The starting design was an antibody Fv that sat across the helices of a DUF3168 domain-containing protein from Gammaproteobacteria. All structures and binding effects described here were computed by a model, and none was measured in an experiment.

Target: MSYEAQLHALLAPLLQGRLYPDVPPEPVIYPCAVYQQMGGQSVWFNEGSTPEQKHARVQLTVWADSRAQANTLIREIEDQVCAGLPTAESFGAAIAVHEPLLHKYGARLDFGLWYVDP

Starting design: VH: QVQLVQSGAEVKKPGSSVKVSCKASGGSLSSRSNMISWVRQAPGQGLEWMGGIVPSLGIRNYAQKFQGRVTITADESTSTAYMELSSLRSEDTAVYYCARNRGYRRFDVWGQGTTVTVSS VL: DIQMTQSPSSVSTSVGDRVTITCRASQDIYNFLAWYQQKPGKAPKLLIYDASTLQSGVPSRFSGSGSGTDFTLTISTLQPEDFATYYCQQYFGLSWTFGGGTKVDIK

Predicted starting complex, target first:
Amino acid sequence: MSYEAQLHALLAPLLQGRLYPDVPPEPVIYPCAVYQQMGGQSVWFNEGSTPEQKHARVQLTVWADSRAQANTLIREIEDQVCAGLPTAESFGAAIAVHEPLLHKYGARLDFGLWYVDP
Amino acid sequence: QVQLVQSGAEVKKPGSSVKVSCKASGGSLSSRSNMISWVRQAPGQGLEWMGGIVPSLGIRNYAQKFQGRVTITADESTSTAYMELSSLRSEDTAVYYCARNRGYRRFDVWGQGTTVTVSS
Amino acid sequence: DIQMTQSPSSVSTSVGDRVTITCRASQDIYNFLAWYQQKPGKAPKLLIYDASTLQSGVPSRFSGSGSGTDFTLTISTLQPEDFATYYCQQYFGLSWTFGGGTKVDIK
Repeated sequence: MSYEAQLHALLAPLLQGRLYPDVPPEPVIYPCAVYQQMGGQSVWFNEGSTPEQKHARVQLTVWADSRAQANTLIREIEDQVCAGLPTAESFGAAIAVHEPLLHKYGARLDFGLWYVDP
Repeated sequence: QVQLVQSGAEVKKPGSSVKVSCKASGGSLSSRSNMISWVRQAPGQGLEWMGGIVPSLGIRNYAQKFQGRVTITADESTSTAYMELSSLRSEDTAVYYCARNRGYRRFDVWGQGTTVTVSS
Repeated sequence: DIQMTQSPSSVSTSVGDRVTITCRASQDIYNFLAWYQQKPGKAPKLLIYDASTLQSGVPSRFSGSGSGTDFTLTISTLQPEDFATYYCQQYFGLSWTFGGGTKVDIK
């Protein structure tokens, strides 16, 4: 299962399906989340080992109408990812972001996700 | 140990509304990663998810079939969720369950059910 | 909505028999599937989640398998308390849907 499918399955109920790669479609409906792969690594197994495992560093940002909603959502997202994917890593504390032109409140967290490429 | 206790049976006329309550005891509705859902079962029929609420966020999800007729709410101060179904028809005669979705995946705790009968 | 097709709709069987119930999803739901048992007049009881993970307190004679679109619940050695109706349920999409149910009756 790709990490994108994993994120969708875990997070769609929290976001009413508004989880998007990179940017949300216009018109933007809040709350929503975007994710972006910021890096990753291919892990080579020993000869004769199991299927290739891949690791992605994924940055996830929620955008909401209030700081309280953004903070609550990012905490719920962390809980779902870490509970639903036992090998997932959460990197640091969520950071607040702000989009001045949109007057919306952002919260951002990076994850390390293990997956198998289809 | 969370238990879900529902309001009593109701008899309603077509065109009216019903509001069923679901009170959590032994825990809180607003625990993180919990959703309270409503599932109904018509006599002799299968299970049908109607919708749910994430009480900590107030986020609601409704099945397409019930969109526009169902309203799901939660009151954290009383640890009670509510489901209101409007414009009742005879086909809405069913047992209505509330249930907890753990991690938005499966229903691990169920209420006892509330029978709603819609007849003239 | 994701449609869940469950078969058979009923089975007549005896204590000690192996019972197999299948569930098919209208699209790939990966492993986001649960199985429930329901006895008359009672709320459903969770047996299996994530296609194959046994819920705490459920006897090991129950097992689940499958991924993608095709799933199976197996009762390896049917006991008298296992006569009930069984439902699958997907939780991949925005709406959660159940299979039509399989009634397991005594022969």

Numbering runs sequentially along each chain, and binder residues are marked VH or VL. VH Arg32 formed a salt bridge with target Asp79, while VH Ser33 hydrogen-bonded to target Glu76 and Gln80. VH Leu57 rested on target Thr72, Leu73 and Glu76, and VH Ile59, Arg60 and Asn61 engaged target Pro13, Leu14 and Gln16. VH Tyr104 lay against target Pro13, Leu14 and Gln80 and hydrogen-bonded to Glu76. VL Tyr30, Phe32, Phe92, Leu94 and Trp96 covered parts of the target from Met1 to Gly17.

Round 1 put VH Arg60→Glu + VH Gly103→His + VL Leu94→Ile in the binder, giving a predicted improvement over the start. VH His103 gained a backbone hydrogen bond to target Gln80 and leaned on Ala83, while VL Ile94 exchanged target Gly17 for Pro13. VH Glu60 kept the backbone bond to target Gln16 despite the charge reversal. Elsewhere, VH Ser56 gained a hydrogen bond to target Glu76, and VH Ser33 lost its bond to Gln80. Fuller packing may have helped, and all three substitutions were carried forward.

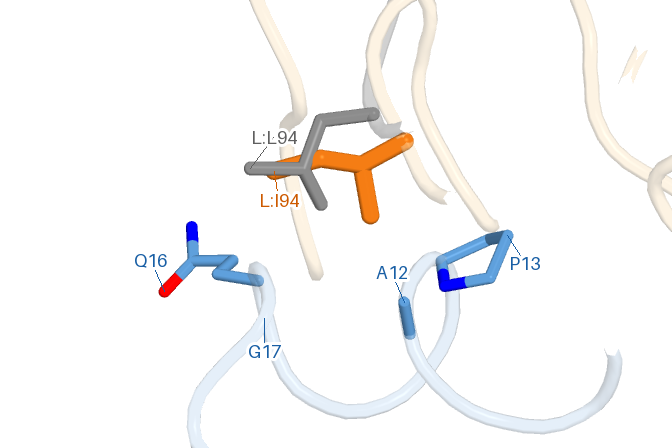
VL Leu94→Ile, with the old side chain gray, the new one orange, and target Ala12, Pro13, Gln16 and Gly17 blue. Throughout, dashed lines are the polar contacts of just the one model drawn; the text follows the consensus of the predictions, so the two can differ.

In round 2, VH Arg32→Tyr + VH Ser33→Pro + VH Tyr104→Glu + VL Phe32→Met left the modelled binder far worse at binding. The variant could not be placed reliably. Plausible costs were losing the salt bridge to target Asp79 and bringing a carboxylate near the target's nonpolar Pro13 and Leu14 and acidic Glu76.

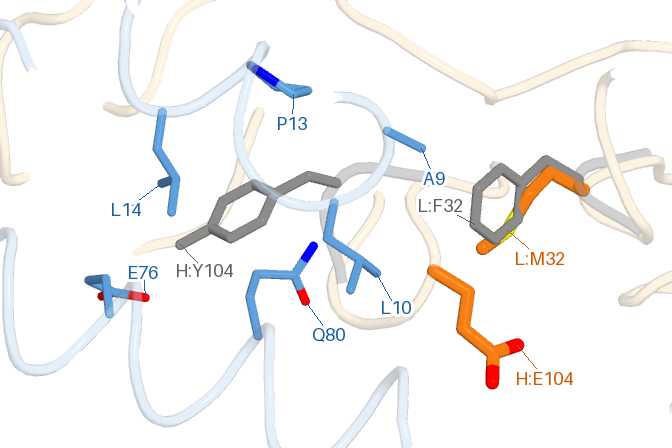
VH Tyr104→Glu + VL Phe32→Met, overlaid on the earlier pose near target Ala9, Pro13, Leu14 and Glu76.

For round 3, the model suggested that VH Arg32→Lys + VH Leu57→Tyr + VL Gly93→Phe left affinity far lower than before. No trustworthy pose emerged. VH Leu57 had fitted against target Thr72 and Leu73, and VL Gly93 had skimmed target His8, Ala9, Ala12 and Pro13, so aromatic rings may have crowded either site.

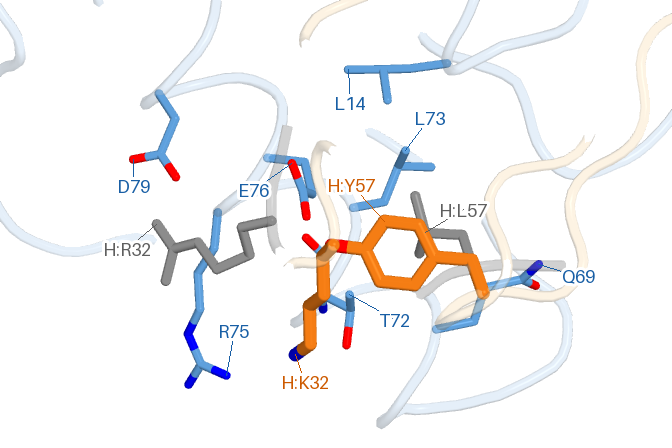
VH Leu57→Tyr + VH Arg32→Lys, overlaid on the earlier pose near target Thr72, Leu73, Glu76 and Asp79.

Round 4 compared VH Leu57→Lys with the running best, and the computed outcome was strongly negative. This substitution alone made the binding pose uncertain. Leucine's fit against target Thr72 and Leu73 probably depended on its shape and hydrophobicity, whereas lysine's charge is costly to withdraw from water.

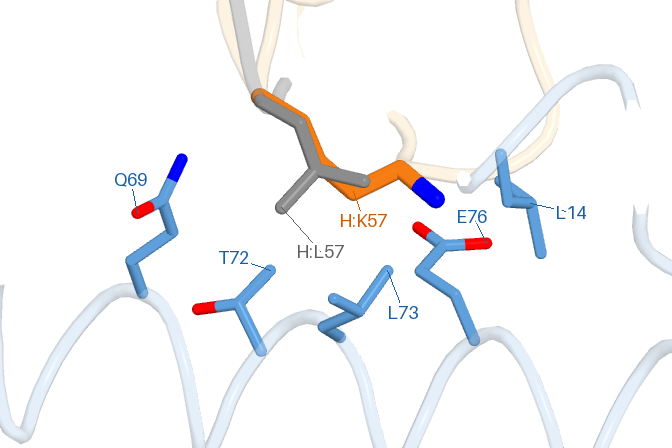
VH Leu57→Lys, overlaid on the earlier pose near target Leu14, Thr72, Leu73 and Glu76.

In round 5, the predicted affinity conferred by VH Ser33→Pro + VH Asn101→Glu + VH Arg102→Lys + VH His103→Arg roughly equalled that of the running best, which stayed in place. VH Pro33 lost the backbone bond to target Glu76, while VH Arg103 kept histidine's contacts and added a hydrogen bond to the backbone of target Asp79. Loss and gain may have cancelled. VH positions 101 and 102 had no lasting target contact before or after.

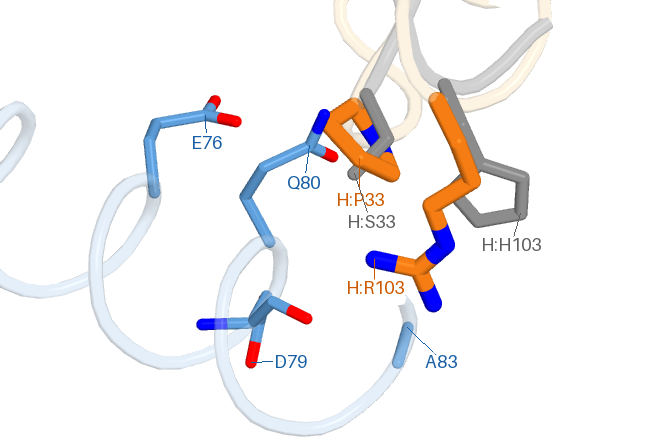
VH His103→Arg + VH Ser33→Pro beside target Glu76, Asp79, Gln80 and Ala83.

Round 6 introduced VH Val54→Ile + VH Tyr104→Val, predicted to make a better binder than the running best. VH Val54 had only grazed target Pro13, but the longer isoleucine reached Leu14. VH Val104 stayed on target Pro13 and Leu14, giving up the Gln80 contact and the hydrogen bond to Glu76. VH Leu57 also gained contact with target Leu14 and Glu76. Closer nonpolar packing perhaps outweighed the lost bond, and both substitutions were kept.

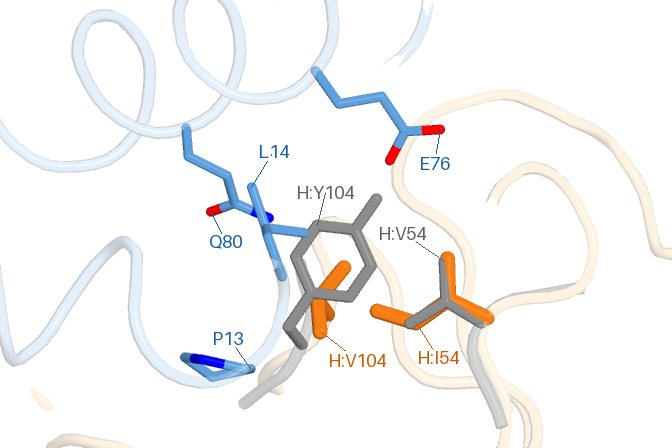
VH Tyr104→Val + VH Val54→Ile beside target Pro13, Leu14, Glu76 and Gln80.

In round 7, VL Trp96→Arg appeared to leave the modelled binder better at binding, and it was retained. Both side chains merely brushed target Pro13, so their own contacts did not explain the gain. VH Asn61 now settled against that proline, suggesting an indirect effect.

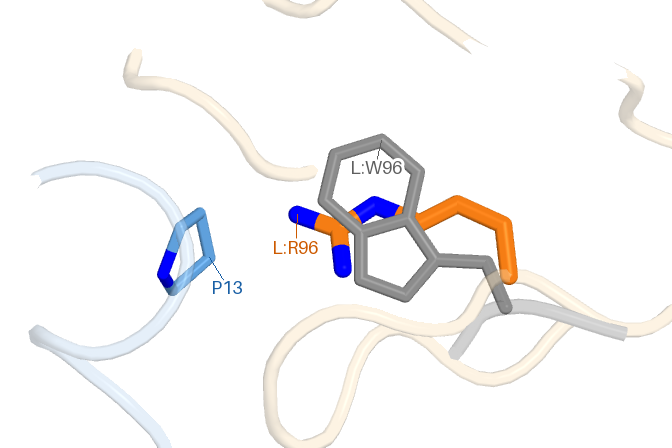
VL Trp96→Arg beside target Pro13.

For round 8, the model suggested that VL Tyr91→Ile left affinity much lower than before. Tyrosine had only faint contact with target Ala9, and isoleucine had none that persisted. However, VL Phe92 lost target Met1, and VL Gly93 lost its backbone-to-backbone hydrogen bond with target Ala9. The tyrosine probably braced the loop, positioning its neighbours against the target.

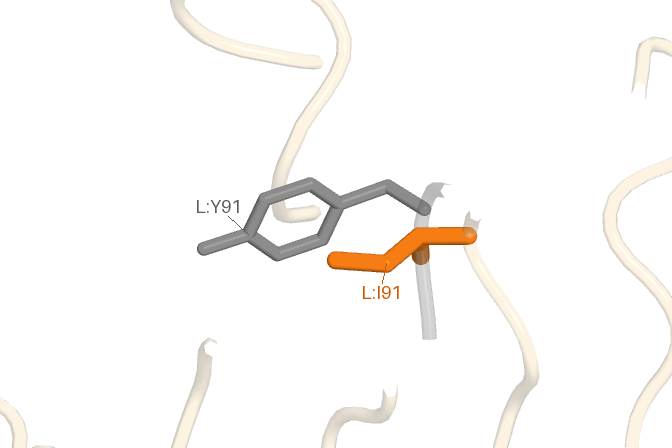
A close-up of VL Tyr91→Ile.

Round 9 set VH Ile59→Val + VH Arg105→Asn + VL Tyr30→Arg against the running best, with a sharply negative computed outcome. VH Ile59 had rested on target Gln16 and VL Tyr30 on target Met1, while VH Arg105 had lightly touched target Leu10, Gln80, Ala83 and Gly84. Without a dependable new pose, the cause remained unresolved.

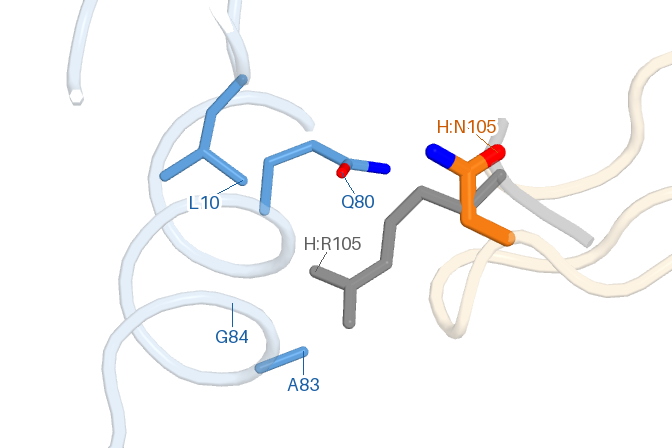
VH Arg105→Asn, overlaid on the earlier pose near target Leu10, Gln80, Ala83 and Gly84.

In round 10, the predicted affinity conferred by VH Leu57→His + VH Ile59→Asn + VH Asn61→Asp fell far behind that of the running best. The model found no convincing placement. The old residues had covered a patch including target Pro13, Leu14, Gln16 and Leu73, and making the loop this polar probably undermined its packing.

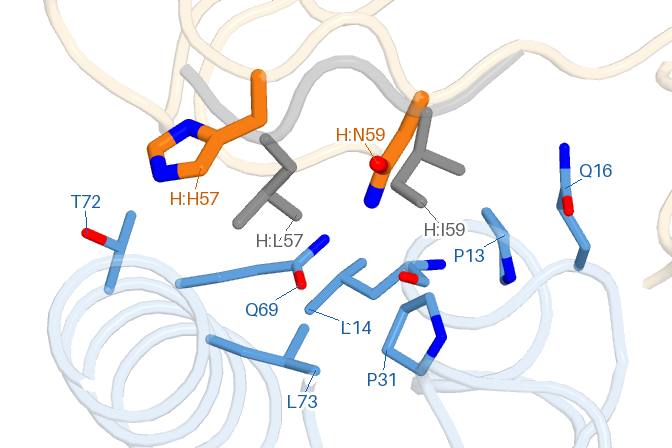
VH Leu57→His + VH Ile59→Asn, overlaid on the earlier pose near target Leu14, Gln16, Thr72 and Leu73.

Round 11 introduced VH Arg32→Gln + VL Phe32→Tyr + VL Ile94→Leu + VL Arg96→Tyr, expected to make a poorer binder than the running best. VH Gln32 reduced the salt bridge with target Asp79 to a hydrogen bond, and VL Leu94 traded target Pro13 for Gly17. Contacts at VL positions 32 and 96 were unchanged, and VH Ile59 gained target Leu14. The lost charge pair was a plausible cost, although two previously adopted residues had also been replaced.

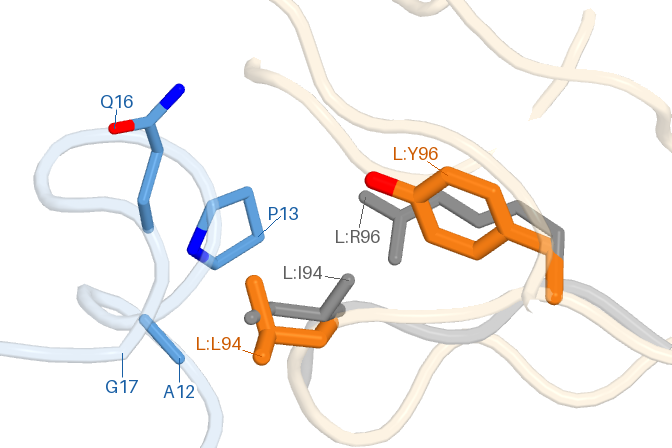
VL Ile94→Leu + VL Arg96→Tyr beside target Ala12, Pro13, Gln16 and Gly17.

In round 12, VH Ser33→Asp + VH Ser56→Asn left the modelled binder about as good as before, and neither was adopted. VH Asn56 preserved the hydrogen bond to target Glu76. VH Asp33 kept only the backbone bond to that glutamate and gained contact with target Asp79, but brought its negative charge near both. Added packing may have offset the repulsion.

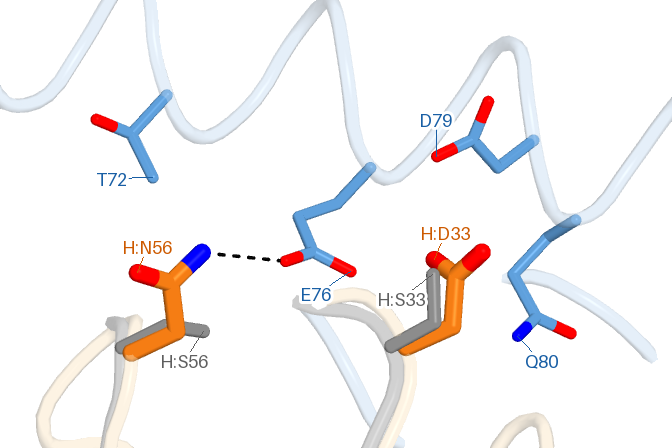
VH Ser33→Asp + VH Ser56→Asn beside target Thr72, Glu76, Asp79 and Gln80.

For round 13, the model suggested that VH Arg32→Asp + VH Ile54→Trp + VH Leu57→Lys + VH Ile59→Met lowered affinity greatly. The pose was unreliable. The lysine substitution had been damaging alone in round 4, and an acid facing target Asp79 or a bulky ring at target Leu14 may have compounded the harm.

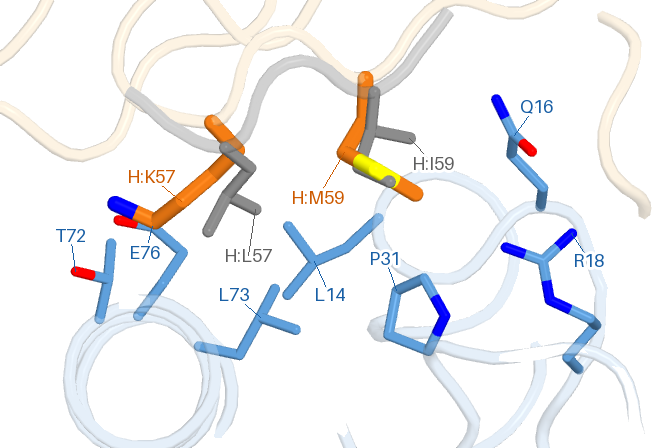
VH Leu57→Lys + VH Ile59→Met, overlaid on the earlier pose near target Leu14, Gln16, Thr72 and Leu73.

In round 14, the predicted affinity conferred by VH Ser31→Val + VH Ile59→Thr + VH Arg102→Asp + VL Tyr30→Ile exceeded that of the running best, and all four were carried forward. VH Thr59 kept target Gln16, lay against Leu14 and hydrogen-bonded to that leucine's backbone. VL Ile30 still met target Met1, while VH positions 31 and 102 remained without stable contacts. Threonine, offering both a methyl and a hydroxyl, was a plausible contributor, but was never tested alone.

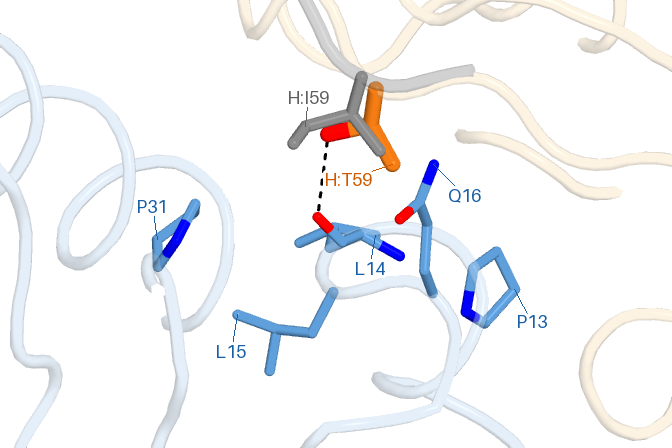
VH Ile59→Thr beside target Pro13, Leu14, Leu15 and Gln16.

Round 15 compared VH Ser56→Ala + VL Phe32→Leu + VL Gly93→Arg with the running best, and the computed outcome was negative. Lacking a hydroxyl, VH Ala56 lost the hydrogen bond to target Glu76. VL Leu32 only grazed target Ala9, where phenylalanine had covered Ala9 and Leu10. VL Arg93 lost the backbone bond to target Ala9, and VH Thr59 no longer pressed against target Leu14. Any of these losses could have contributed.

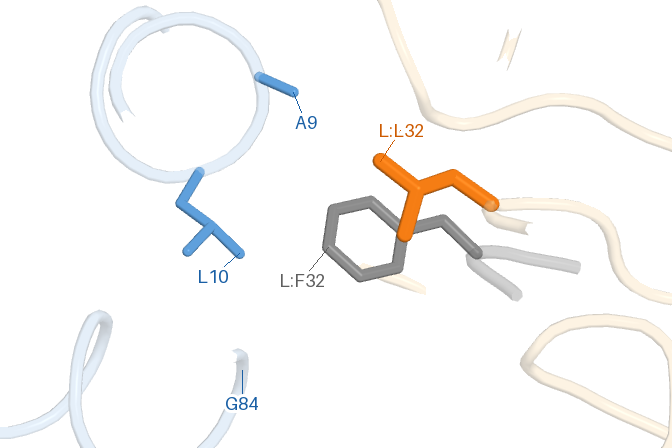
VL Phe32→Leu beside target Ala9, Leu10 and Gly84.

The best design overall came from round 14 and also carried the substitutions of rounds 1, 6 and 7. It had a confidently modelled interface and was predicted to bind far better than the start.

Final design: VH: QVQLVQSGAEVKKPGSSVKVSCKASGGSLSVRSNMISWVRQAPGQGLEWMGGIIPSLGTENYAQKFQGRVTITADESTSTAYMELSSLRSEDTAVYYCARNDHVRRFDVWGQGTTVTVSS VL: DIQMTQSPSSVSTSVGDRVTITCRASQDIINFLAWYQQKPGKAPKLLIYDASTLQSGVPSRFSGSGSGTDFTLTISTLQPEDFATYYCQQYFGISRTFGGGTKVDIK

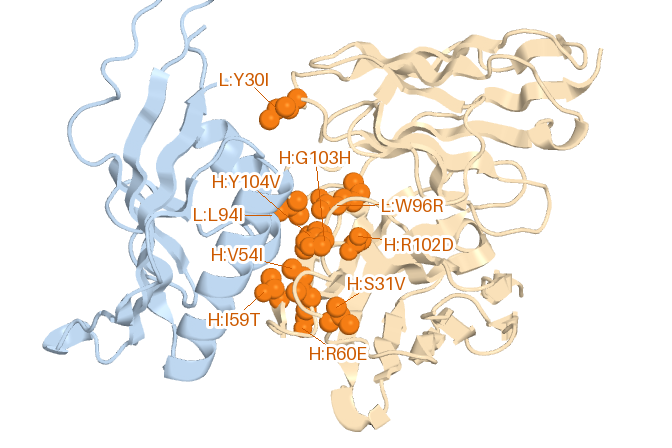
The whole final complex, with the target pale blue, the binder pale orange, and side chains that differ from the start as orange spheres.

The predictions favored compact aliphatic side chains around target Pro13, Leu14 and Leu73, supplied by VH Ile54, VH Leu57, VH Val104 and VL Ile94. Around that core they favored well-placed polar partners: VH Arg32 for target Asp79, a hydrogen-bonding side chain at VH 56 for target Glu76, and VH Thr59 and Asn61 for the target backbone. VH positions 33, 60 and 103 bonded through their own backbones and accepted varied side chains. Near target Ala9, the preferred arrangement kept aromatic rings at VL 32, 91 and 92 and glycine at VL 93. Arginine was preferred over tryptophan at VL 96 despite little direct contact.

The clearest things to avoid, each isolated by a single substitution, were lysine at VH 57 and isoleucine at VL 91. Less directly, the combined variants argued against giving up the salt bridge to target Asp79, enlarging VL Gly93, or placing charged or bulky replacements against the nonpolar patch around target Leu14.